# Antibody mutations against a cupin type-2 domain protein

The target is a cupin type-2 domain-containing protein from unclassified Acidobacteriota.

Target sequence: MMLLMRIDRWDVRRDGPLSEAALQRKLQALGYQVTARTYSSGSASPTCTDSKERIEAVVHGLVKVSIDGEAAILTAGDVVYVPRGAVRRVEVVGTNSAHCLEAVYQTDEDEVA

Starting antibody Fv, numbered sequentially along each chain: VH: EVQLVESGGGLVQPGGSLRLSCAASGFTISNYIIHWVRQAPGKGLEWVAGIDPSNGNTYYADSVKGRFTISADTSKNTAYLQMNSLRAEDTAVYYCARIKGDKGPAFEYWGQGTLVTVSS VL: DIQMTQSPSSLSASVGDRVTITCRASQDISFLLAWYQQKPGKAPKLLISWSDELASGVPSRFSGSGSGTDFTLTISSLQPEDFATYYCQQYRSLPFTFGQGTKVEIK

In silico complex, binder last:
């Protein structure tokens, strides 16, 4: 089975000027809870899984995001949707830090009667 | 069981006002954006407004901005749509809807709708 | 605003037919598209999210495909309960917008 990475890219004509505030507002309007995170140059997140869908969005910098053995390089305005249960890792590329927004839905577990 | 129940629809004259309620059960509304989507008789669906009760952020379609106000009362687990300066083109069934959450912002849960008729 | 255009506006089909409905976005919406089914007098029911992911409890005869601006809903073998109106909806950005609908009728 081929896993396709779900990446959406900011387009100034469609989305207006890119900024952290604009990206955060877009994600919040879709129902996500958003937390900012800065990665030092040369750093990487631990490889992990999450029981919830997550978003990694890049405000500035360059990161490699790996999801279930697939990888992509993301930069300012790029948003990747990480499926729940997927194995993910975020790694800073190059000599500068990366500033990202991480987002997750705040959900009650849906009850089945 | 997640349920949304709309009420408050009815017949109203142009220029009049009406307040719709969306009563939620089976979940806490402060955890989700609650949306209103309307459907004119025999027509398609149109998103109208949304509210995030956790922070009070509101969102409106241009067609209703300045005339409609969405609000929420978390103590009653209820969202409201105050509709002022109503026009004939506002005639529609009004649904409230909630996202799935863990599968993106698609609308998984819908109420049964309440009819608003704006007519002389 | 992102305009969503469905084709065809209506179609007639028999039970067992393969049905294909298309949806075109006026701008690139990536994969941020949902499909809904609506029967008369009822609220819409979510069929597909993420352009191709079946919602819980939706039969496997439904499938979605596409990305960018062109999307397809397919019903592999139409059943009597599938006669309904189908809507696509983009959720890439506010305002959320829907296609005008495709009515699937019995032949």
């Amino acid at each position: 089975m081929m896993l396709l990475m779900r990446i959406d890219r900011w387009d100034v004509r469609r989305d207006g000027p890119l900024s952290e505030a604009a990206l955060q507002r877009k994600l919040q309007a879709l129902g996500y809870q958003v937390t900012a995170r800065t990665y030092s140059s040369g750093s990487a997140s631990p490889t992990c899984t999450d029981s919830k869908e997550r978003i990694e969005a890049v405000v500035h910098g360059l990161v490699k995001v790996s999801i279930d053995g697939e990888a992509a390089i993301l930069t300012a305005g790029d948003v990747v949707y990480v499926p729940r249960g997927a194995v993910r890792r975020v790694e800073v590329v190059g000599t500068n830090s990366a500033h990202c927004l991480e987002a997750v839905y705040q959900t009650d577990e849906d009850e089945v009667a | 069981e997640v349920q949304l129940v709309e009420s408050g629809g009815g017949l109203v004259q142009p220029g009049g006002s009406l307040r719709l309620s969306c009563a939620a059960s089976g979940f806490t509304i402060s955890n989700y954006i609650i949306h209103w989507v309307r459907q004119a008789p025999g027509k398609g669906l149109e998103w109208v407004a949304g509210i995030d009760p956790s922070n009070g952020n509101t969102y409106y379609a241009d067609s209703v901005k300045g005339r409609f106000t969405i609000s929420a009362d978390t103590s009653k687990n209820t969202a409201y749509l105050q509709m002022n300066s109503l026009r004939a083109e506002d005639t529609a069934v009004y649904y409230c809807a909630r996202i799935k959450g863990d599968k993106g912002p698609a609308f998984e849960y819908w109420g049964q709708g309440t009819l608003v008729t704006v007519s002389s | 605003d992102i305009q969503m255009t469905q084709s065809p506006s209506s179609l007639s089909a028999s039970v067992g037919d393969r049905v294909t409905i298309t949806c075109r976005a006026s701008q690139d919406i990536s994969f941020l598209l949902a499909w809904y089914q609506q029967k008369p007098g009822k609220a819409p029911k979510l069929l597909i999210s993420w352009s191709d992911e079946l919602a819980s409890g939706v039969p496997s005869r439904f499938s979605g495909s596409g990305s960018g601006t062109d999307f397809t809903l397919t019903i592999s073998s139409l059943q009597p309960e599938d006669f309904a109106t189908y809507y696509c909806q983009q959720y890439r950005s506010l305002p959320f917008t829907f296609g005008q609908g495709t009515k699937v009728e019995i032949k």

All structures and binding outcomes here are computed predictions, and none comes from a measurement.

## Heavy N31D and Y109M

Q: What happens when heavy N31D and Y109M enter the starting sequence?

A: The modelled interface deteriorates sharply, leaving no reliable pose. In the parent sequence, heavy Asn31 in CDR-H1 hydrogen-bonds to target Gln106, and heavy Tyr109 in CDR-H3 to target Asp110. Aspartate brings negative charge near the target's acidic tail, and methionine lacks the hydroxyl, so either could be responsible.

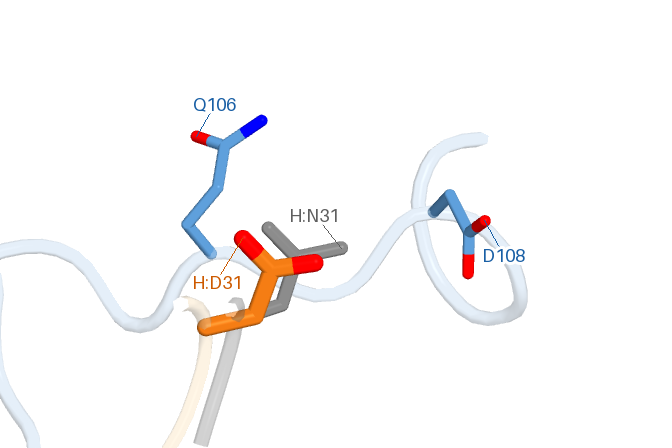
Heavy N31D near target Gln106 and Asp108, with the old side chain gray, the new one orange and target residues blue. Each close-up shows one of several predicted models, with close polar atoms joined by dashes; a bond that most other predictions lack is treated as absent in the text.

## Light L32T and L94I

Q: How does the parent sequence respond to light L32T and L94I?

A: The pair is expected to hurt. Light Leu32 in CDR-L1 packs against target Tyr81, which the shorter threonine only grazes, and light Ser30 shifts its hydrogen bond from target Asp8 to the Ile7 backbone. These changes may outweigh the closer fit of light Ile94 against target Ala29.

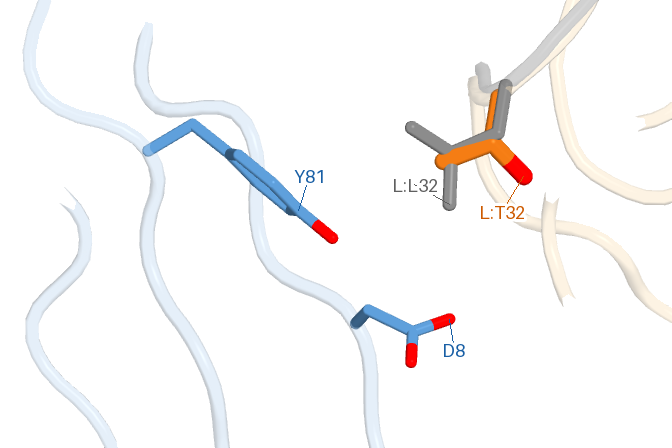
Light L32T beside target Asp8 and Tyr81.

## Heavy F27H and N31H

Q: What do two histidines in CDR-H1, heavy F27H and N31H, do?

A: They are predicted to be harmless but no better, so the parent sequence stays. Heavy His27 just brushes target Asp108. Heavy His31 trades asparagine's hydrogen bond to target Gln106 for bonds to Asp108 and Glu111. Extra contacts need not bring a predicted gain.

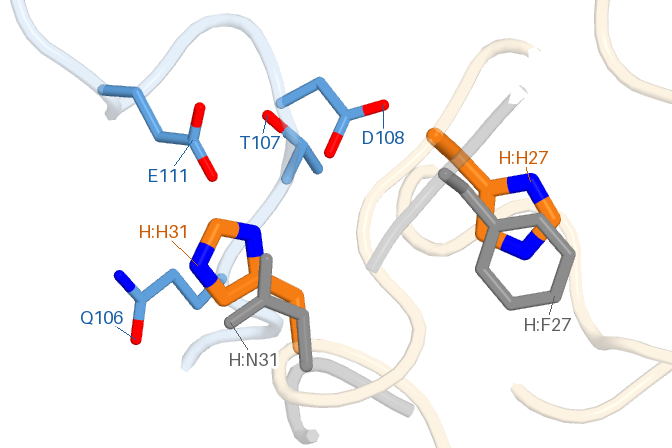
Heavy N31H and F27H with target Gln106, Thr107, Asp108 and Glu111.

## Heavy T28I and I33K

Q: Staying in CDR-H1, what about heavy T28I with I33K?

A: The modelled interaction gets much weaker, and no dependable pose emerges. Heavy Thr28 has no steady contact, whereas heavy Ile33 rests on target Ala29 and Gly31. Burying lysine's charge against that nonpolar patch is the likelier problem, though it is not tested alone.

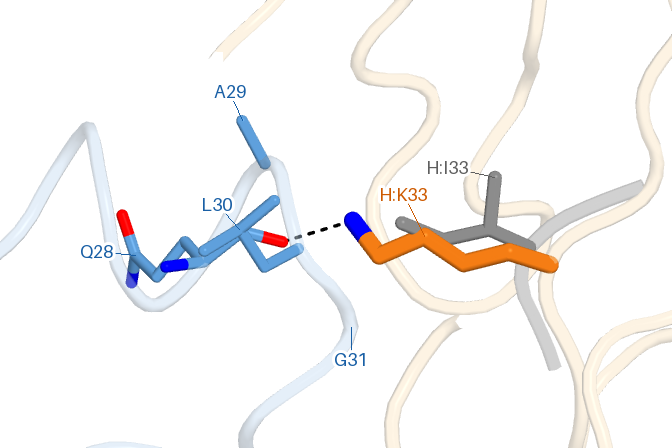
Heavy I33K near target Gln28, Ala29, Leu30 and Gly31.

## Heavy G101I and light R92D

Q: How does a variant with heavy G101I and light R92D fare?

A: It is predicted to be very harmful, with no credible pose. Light Arg92 in CDR-L3 forms salt bridges with target Asp8 and Asp15, which an aspartate would probably repel. Isoleucine may also crowd CDR-H3, where heavy Gly101 skims target Glu53 and Tyr105.

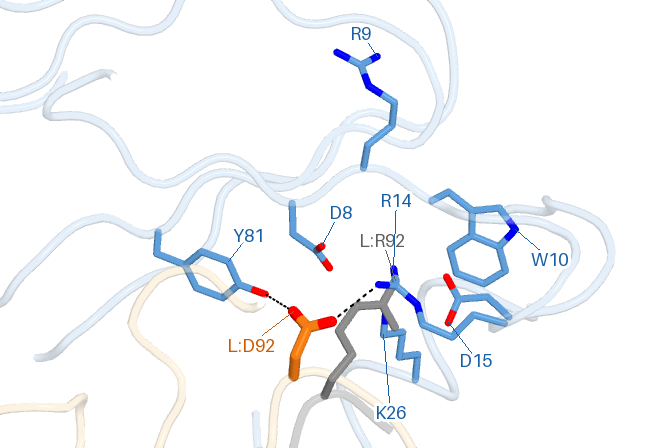
Light R92D among target Asp8, Arg9, Trp10, Arg14, Asp15, Lys26 and Tyr81.

## Heavy G104A and P105T

Q: What follows from heavy G104A and P105T in CDR-H3?

A: The modelled interface deteriorates. The backbone of heavy Gly104 hydrogen-bonds to target Glu53 and Tyr105, while alanine instead meets target Leu30 and Tyr32. Threonine loses proline's packing on target Leu30, and light Leu32 loses its packing on target Tyr81. Glycine and proline have unusual backbone preferences, so replacing them plausibly reshapes the loop.

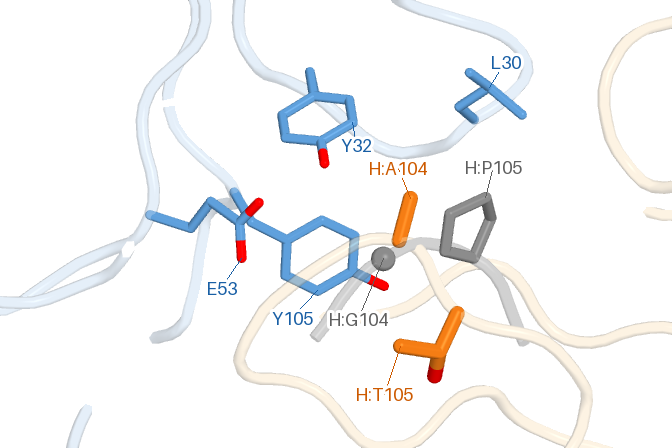
Heavy G104A and P105T with target Leu30, Tyr32, Glu53 and Tyr105.

## Heavy P105G and Y109S

Q: And if the mutations are heavy P105G and Y109S?

A: These are expected to hurt. Heavy Gly105 hardly reaches target Leu30, heavy Ser109 loses tyrosine's bond to target Asp110, and heavy Tyr32 slips off target Thr107. Both variants lacking the proline fare worse, suggesting that its ring steadies CDR-H3, although each carries a second mutation.

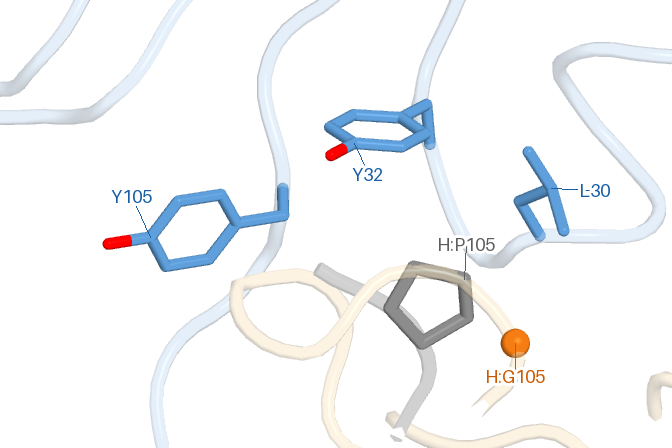
Heavy P105G near target Leu30, Tyr32 and Tyr105.

## Heavy I33M and light S93E

Q: What is the effect of heavy I33M with light S93E?

A: The modelled interface improves, and this becomes the parent sequence. Heavy Met33 keeps isoleucine's contacts with target Ala29 and Gly31 and adds Leu30. Being flexible like lysine but uncharged, it probably suits this patch. Light Glu93 replaces a serine with no steady contact and sits near like-charged target Asp15, while light Asp52 loses its salt bridge to target Arg6. Neither mutation can take sole credit.

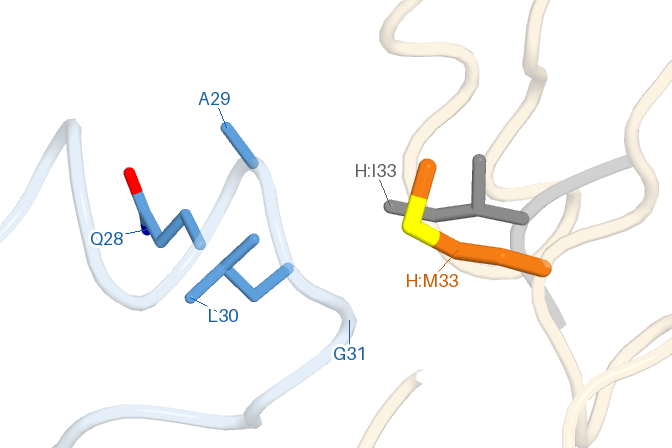
Heavy I33M with target Gln28, Ala29, Leu30 and Gly31.

## Heavy Y59W and light L94D

Q: Where do heavy Y59W and light L94D lead?

A: To a far weaker modelled interaction, without a trustworthy pose. Heavy Tyr59 in CDR-H2 and light Leu94 in CDR-L3 both lie against target Ala29. Tryptophan may be too bulky here, and aspartate may be costly to bury beside a methyl group.

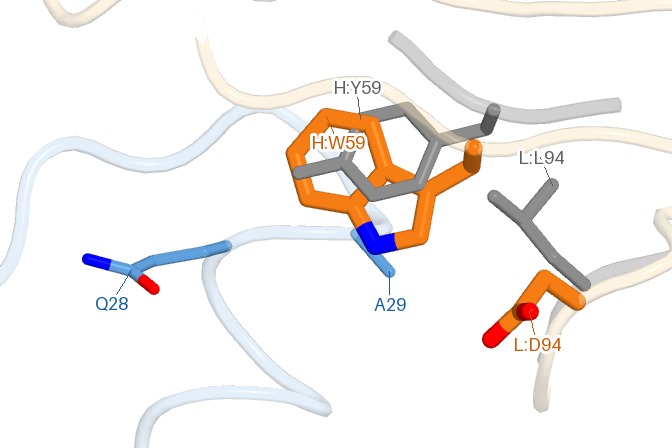
Heavy Y59W and light L94D beside target Gln28 and Ala29.

## Heavy K103H and light D28Y

Q: What comes of heavy K103H with light D28Y?

A: The modelled interaction is about unchanged, and neither is kept. Heavy residue 103 only grazes target Glu53 either way. Light Tyr28 packs against target Arg14 in place of the backbone hydrogen bond from Asp28, apparently an even trade.

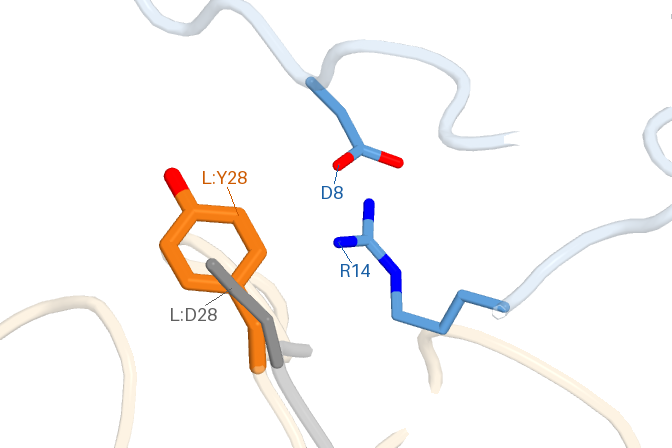
Light D28Y near target Asp8 and Arg14.

## Heavy I99A and K103H

Q: What if heavy K103H is paired with heavy I99A?

A: This pair is predicted to be helpful, and both carry forward. Heavy Ala99 still packs on target Tyr105, and heavy His103 lightly touches target Glu53, Arg84 and Tyr105. Heavy Asp52 and the Met33 backbone gain hydrogen bonds to target Gln106, though heavy Pro105 leaves target Leu30. The smaller alanine may let the target settle differently, but its effect is not isolated.

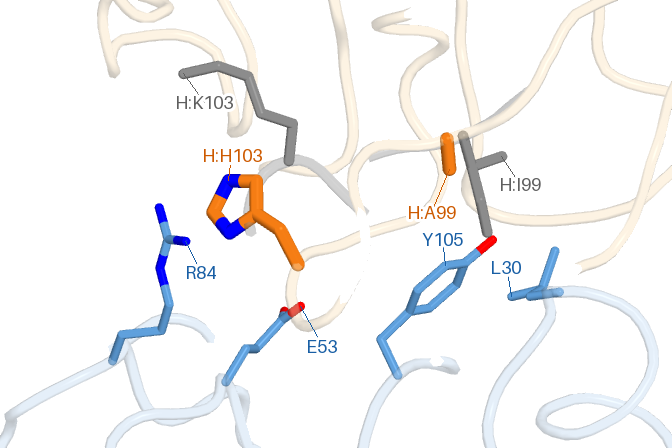
Heavy I99A and K103H with target Leu30, Glu53, Arg84 and Tyr105.

## Heavy D52R and light E53I

Q: What happens on replacing two acids through heavy D52R and light E53I?

A: The modelled interaction gets stronger, giving a new parent sequence. In CDR-H2, heavy Asp52 bonds to target Gln106, whereas the longer arginine reaches the backbone of target Gly31 and Tyr105 and packs on Gln33. Heavy Tyr32 shifts toward target Tyr105 and Gln106. Arginine's bridging of two target segments may outweigh the salt bridge to target Arg6 that light E53I gives up.

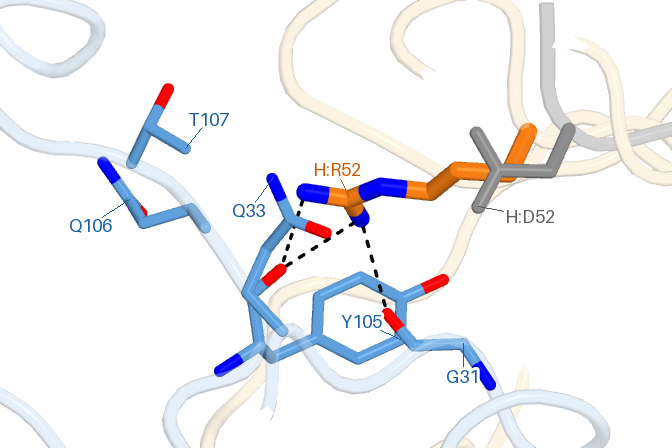
Heavy D52R with target Gly31, Gln33, Tyr105, Gln106 and Thr107.

## Heavy N55Q and K100D

Q: How do heavy N55Q and K100D compare with this parent sequence?

A: They are predicted to be harmful. Heavy Gln55, like asparagine, makes only glancing contact around target Gln33. Heavy Lys100 has no steady partner by now, and aspartate merely brushes target Gln106. Elsewhere, heavy His103 loses its backbone bond to target Glu53, and light Trp50 leaves target Pro83. Added negative charge near the acidic tail may be unsettling the fit.

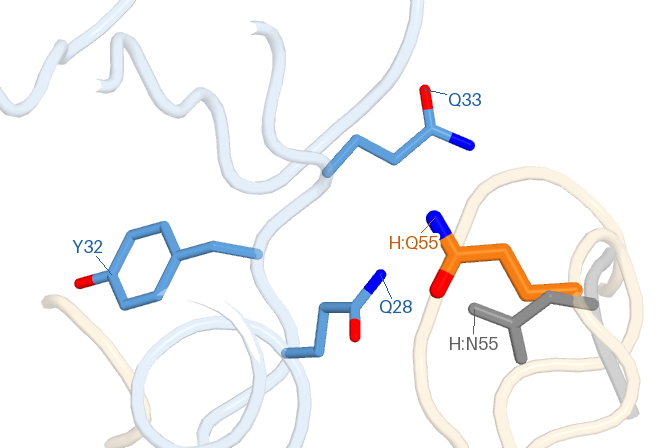
Heavy N55Q near target Gln28, Tyr32 and Gln33.

## Heavy A99P and H103K

Q: What do heavy A99P and H103K do to CDR-H3?

A: The modelled interface holds roughly steady, and the parent sequence is retained. Heavy Pro99 packs on target Tyr105 as alanine does. Heavy residue 103 bonds to target Glu53 through its backbone, which may be why either side chain serves.

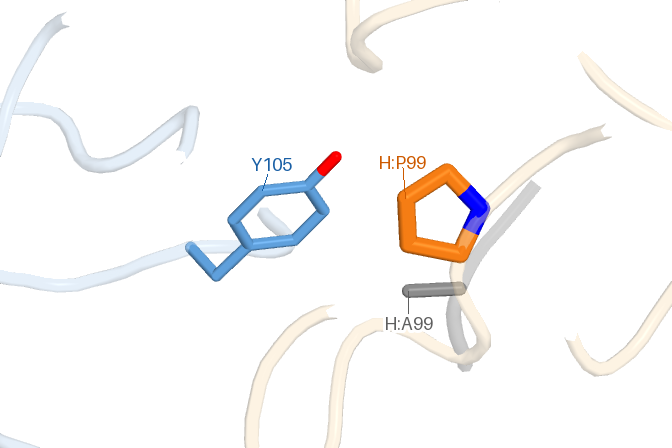
Heavy A99P beside target Tyr105.

## Heavy H35F and D102T

Q: What is the result of heavy H35F with D102T?

A: This variant is expected to hurt and is set aside. Heavy residue 35 scarcely touches target Tyr105 in either form. Heavy Asp102 forms a salt bridge with target Arg84 that neutral threonine cannot replace, which is the most evident cost.

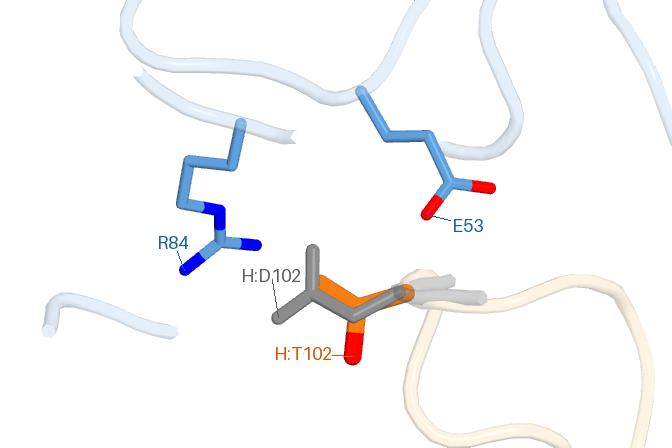
Heavy D102T near target Glu53 and Arg84.

## The resulting design

The best design carries heavy I33M, D52R, I99A and K103H with light E53I and S93E. Its modelled interface is confident and far better than the starting one.

Final sequence: VH: EVQLVESGGGLVQPGGSLRLSCAASGFTISNYMIHWVRQAPGKGLEWVAGIRPSNGNTYYADSVKGRFTISADTSKNTAYLQMNSLRAEDTAVYYCARAKGDHGPAFEYWGQGTLVTVSS VL: DIQMTQSPSSLSASVGDRVTITCRASQDISFLLAWYQQKPGKAPKLLISWSDILASGVPSRFSGSGSGTDFTLTISSLQPEDFATYYCQQYRELPFTFGQGTKVEIK

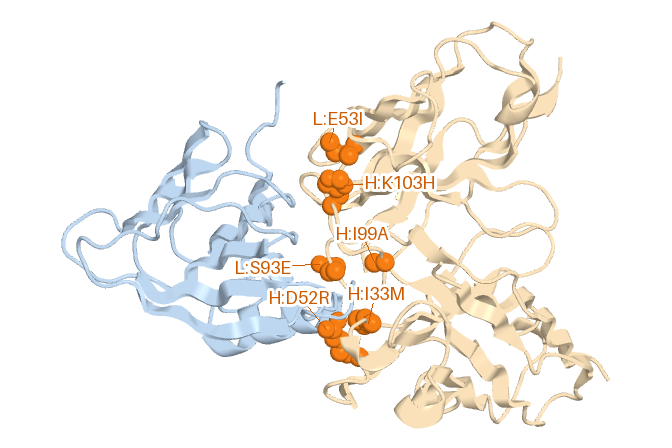
The final complex, with the target pale blue, the binder pale orange and side chains that differ from the start as orange spheres.

## What this target wants

The predictions favor uncharged packing around target Ala29 to Gly31, from heavy Met33 and Tyr59 and light Leu94 and Phe96. Target Tyr81 is covered by the large nonpolar side chains of light Phe31, Leu32 and Trp50. Near target Tyr105, they favor a compact residue at heavy 99 and a long hydrogen-bond donor, arginine, at heavy 52.

They also favor matched charges: light Arg92 with target Asp8 and Asp15, and heavy Asp102 with target Arg84. In the final model, light Asp52 regains target Arg6 and light Glu93 pairs with target Arg14. Heavy Gly104, Pro105 and Tyr109 appear worth keeping, while heavy 103 accepts lysine or histidine.

Since all mutations come in pairs, the warnings are inferences: avoid charges against the target's Ala29 patch, new acids at heavy 31 or 100 or light 92, and a small polar residue at light 32.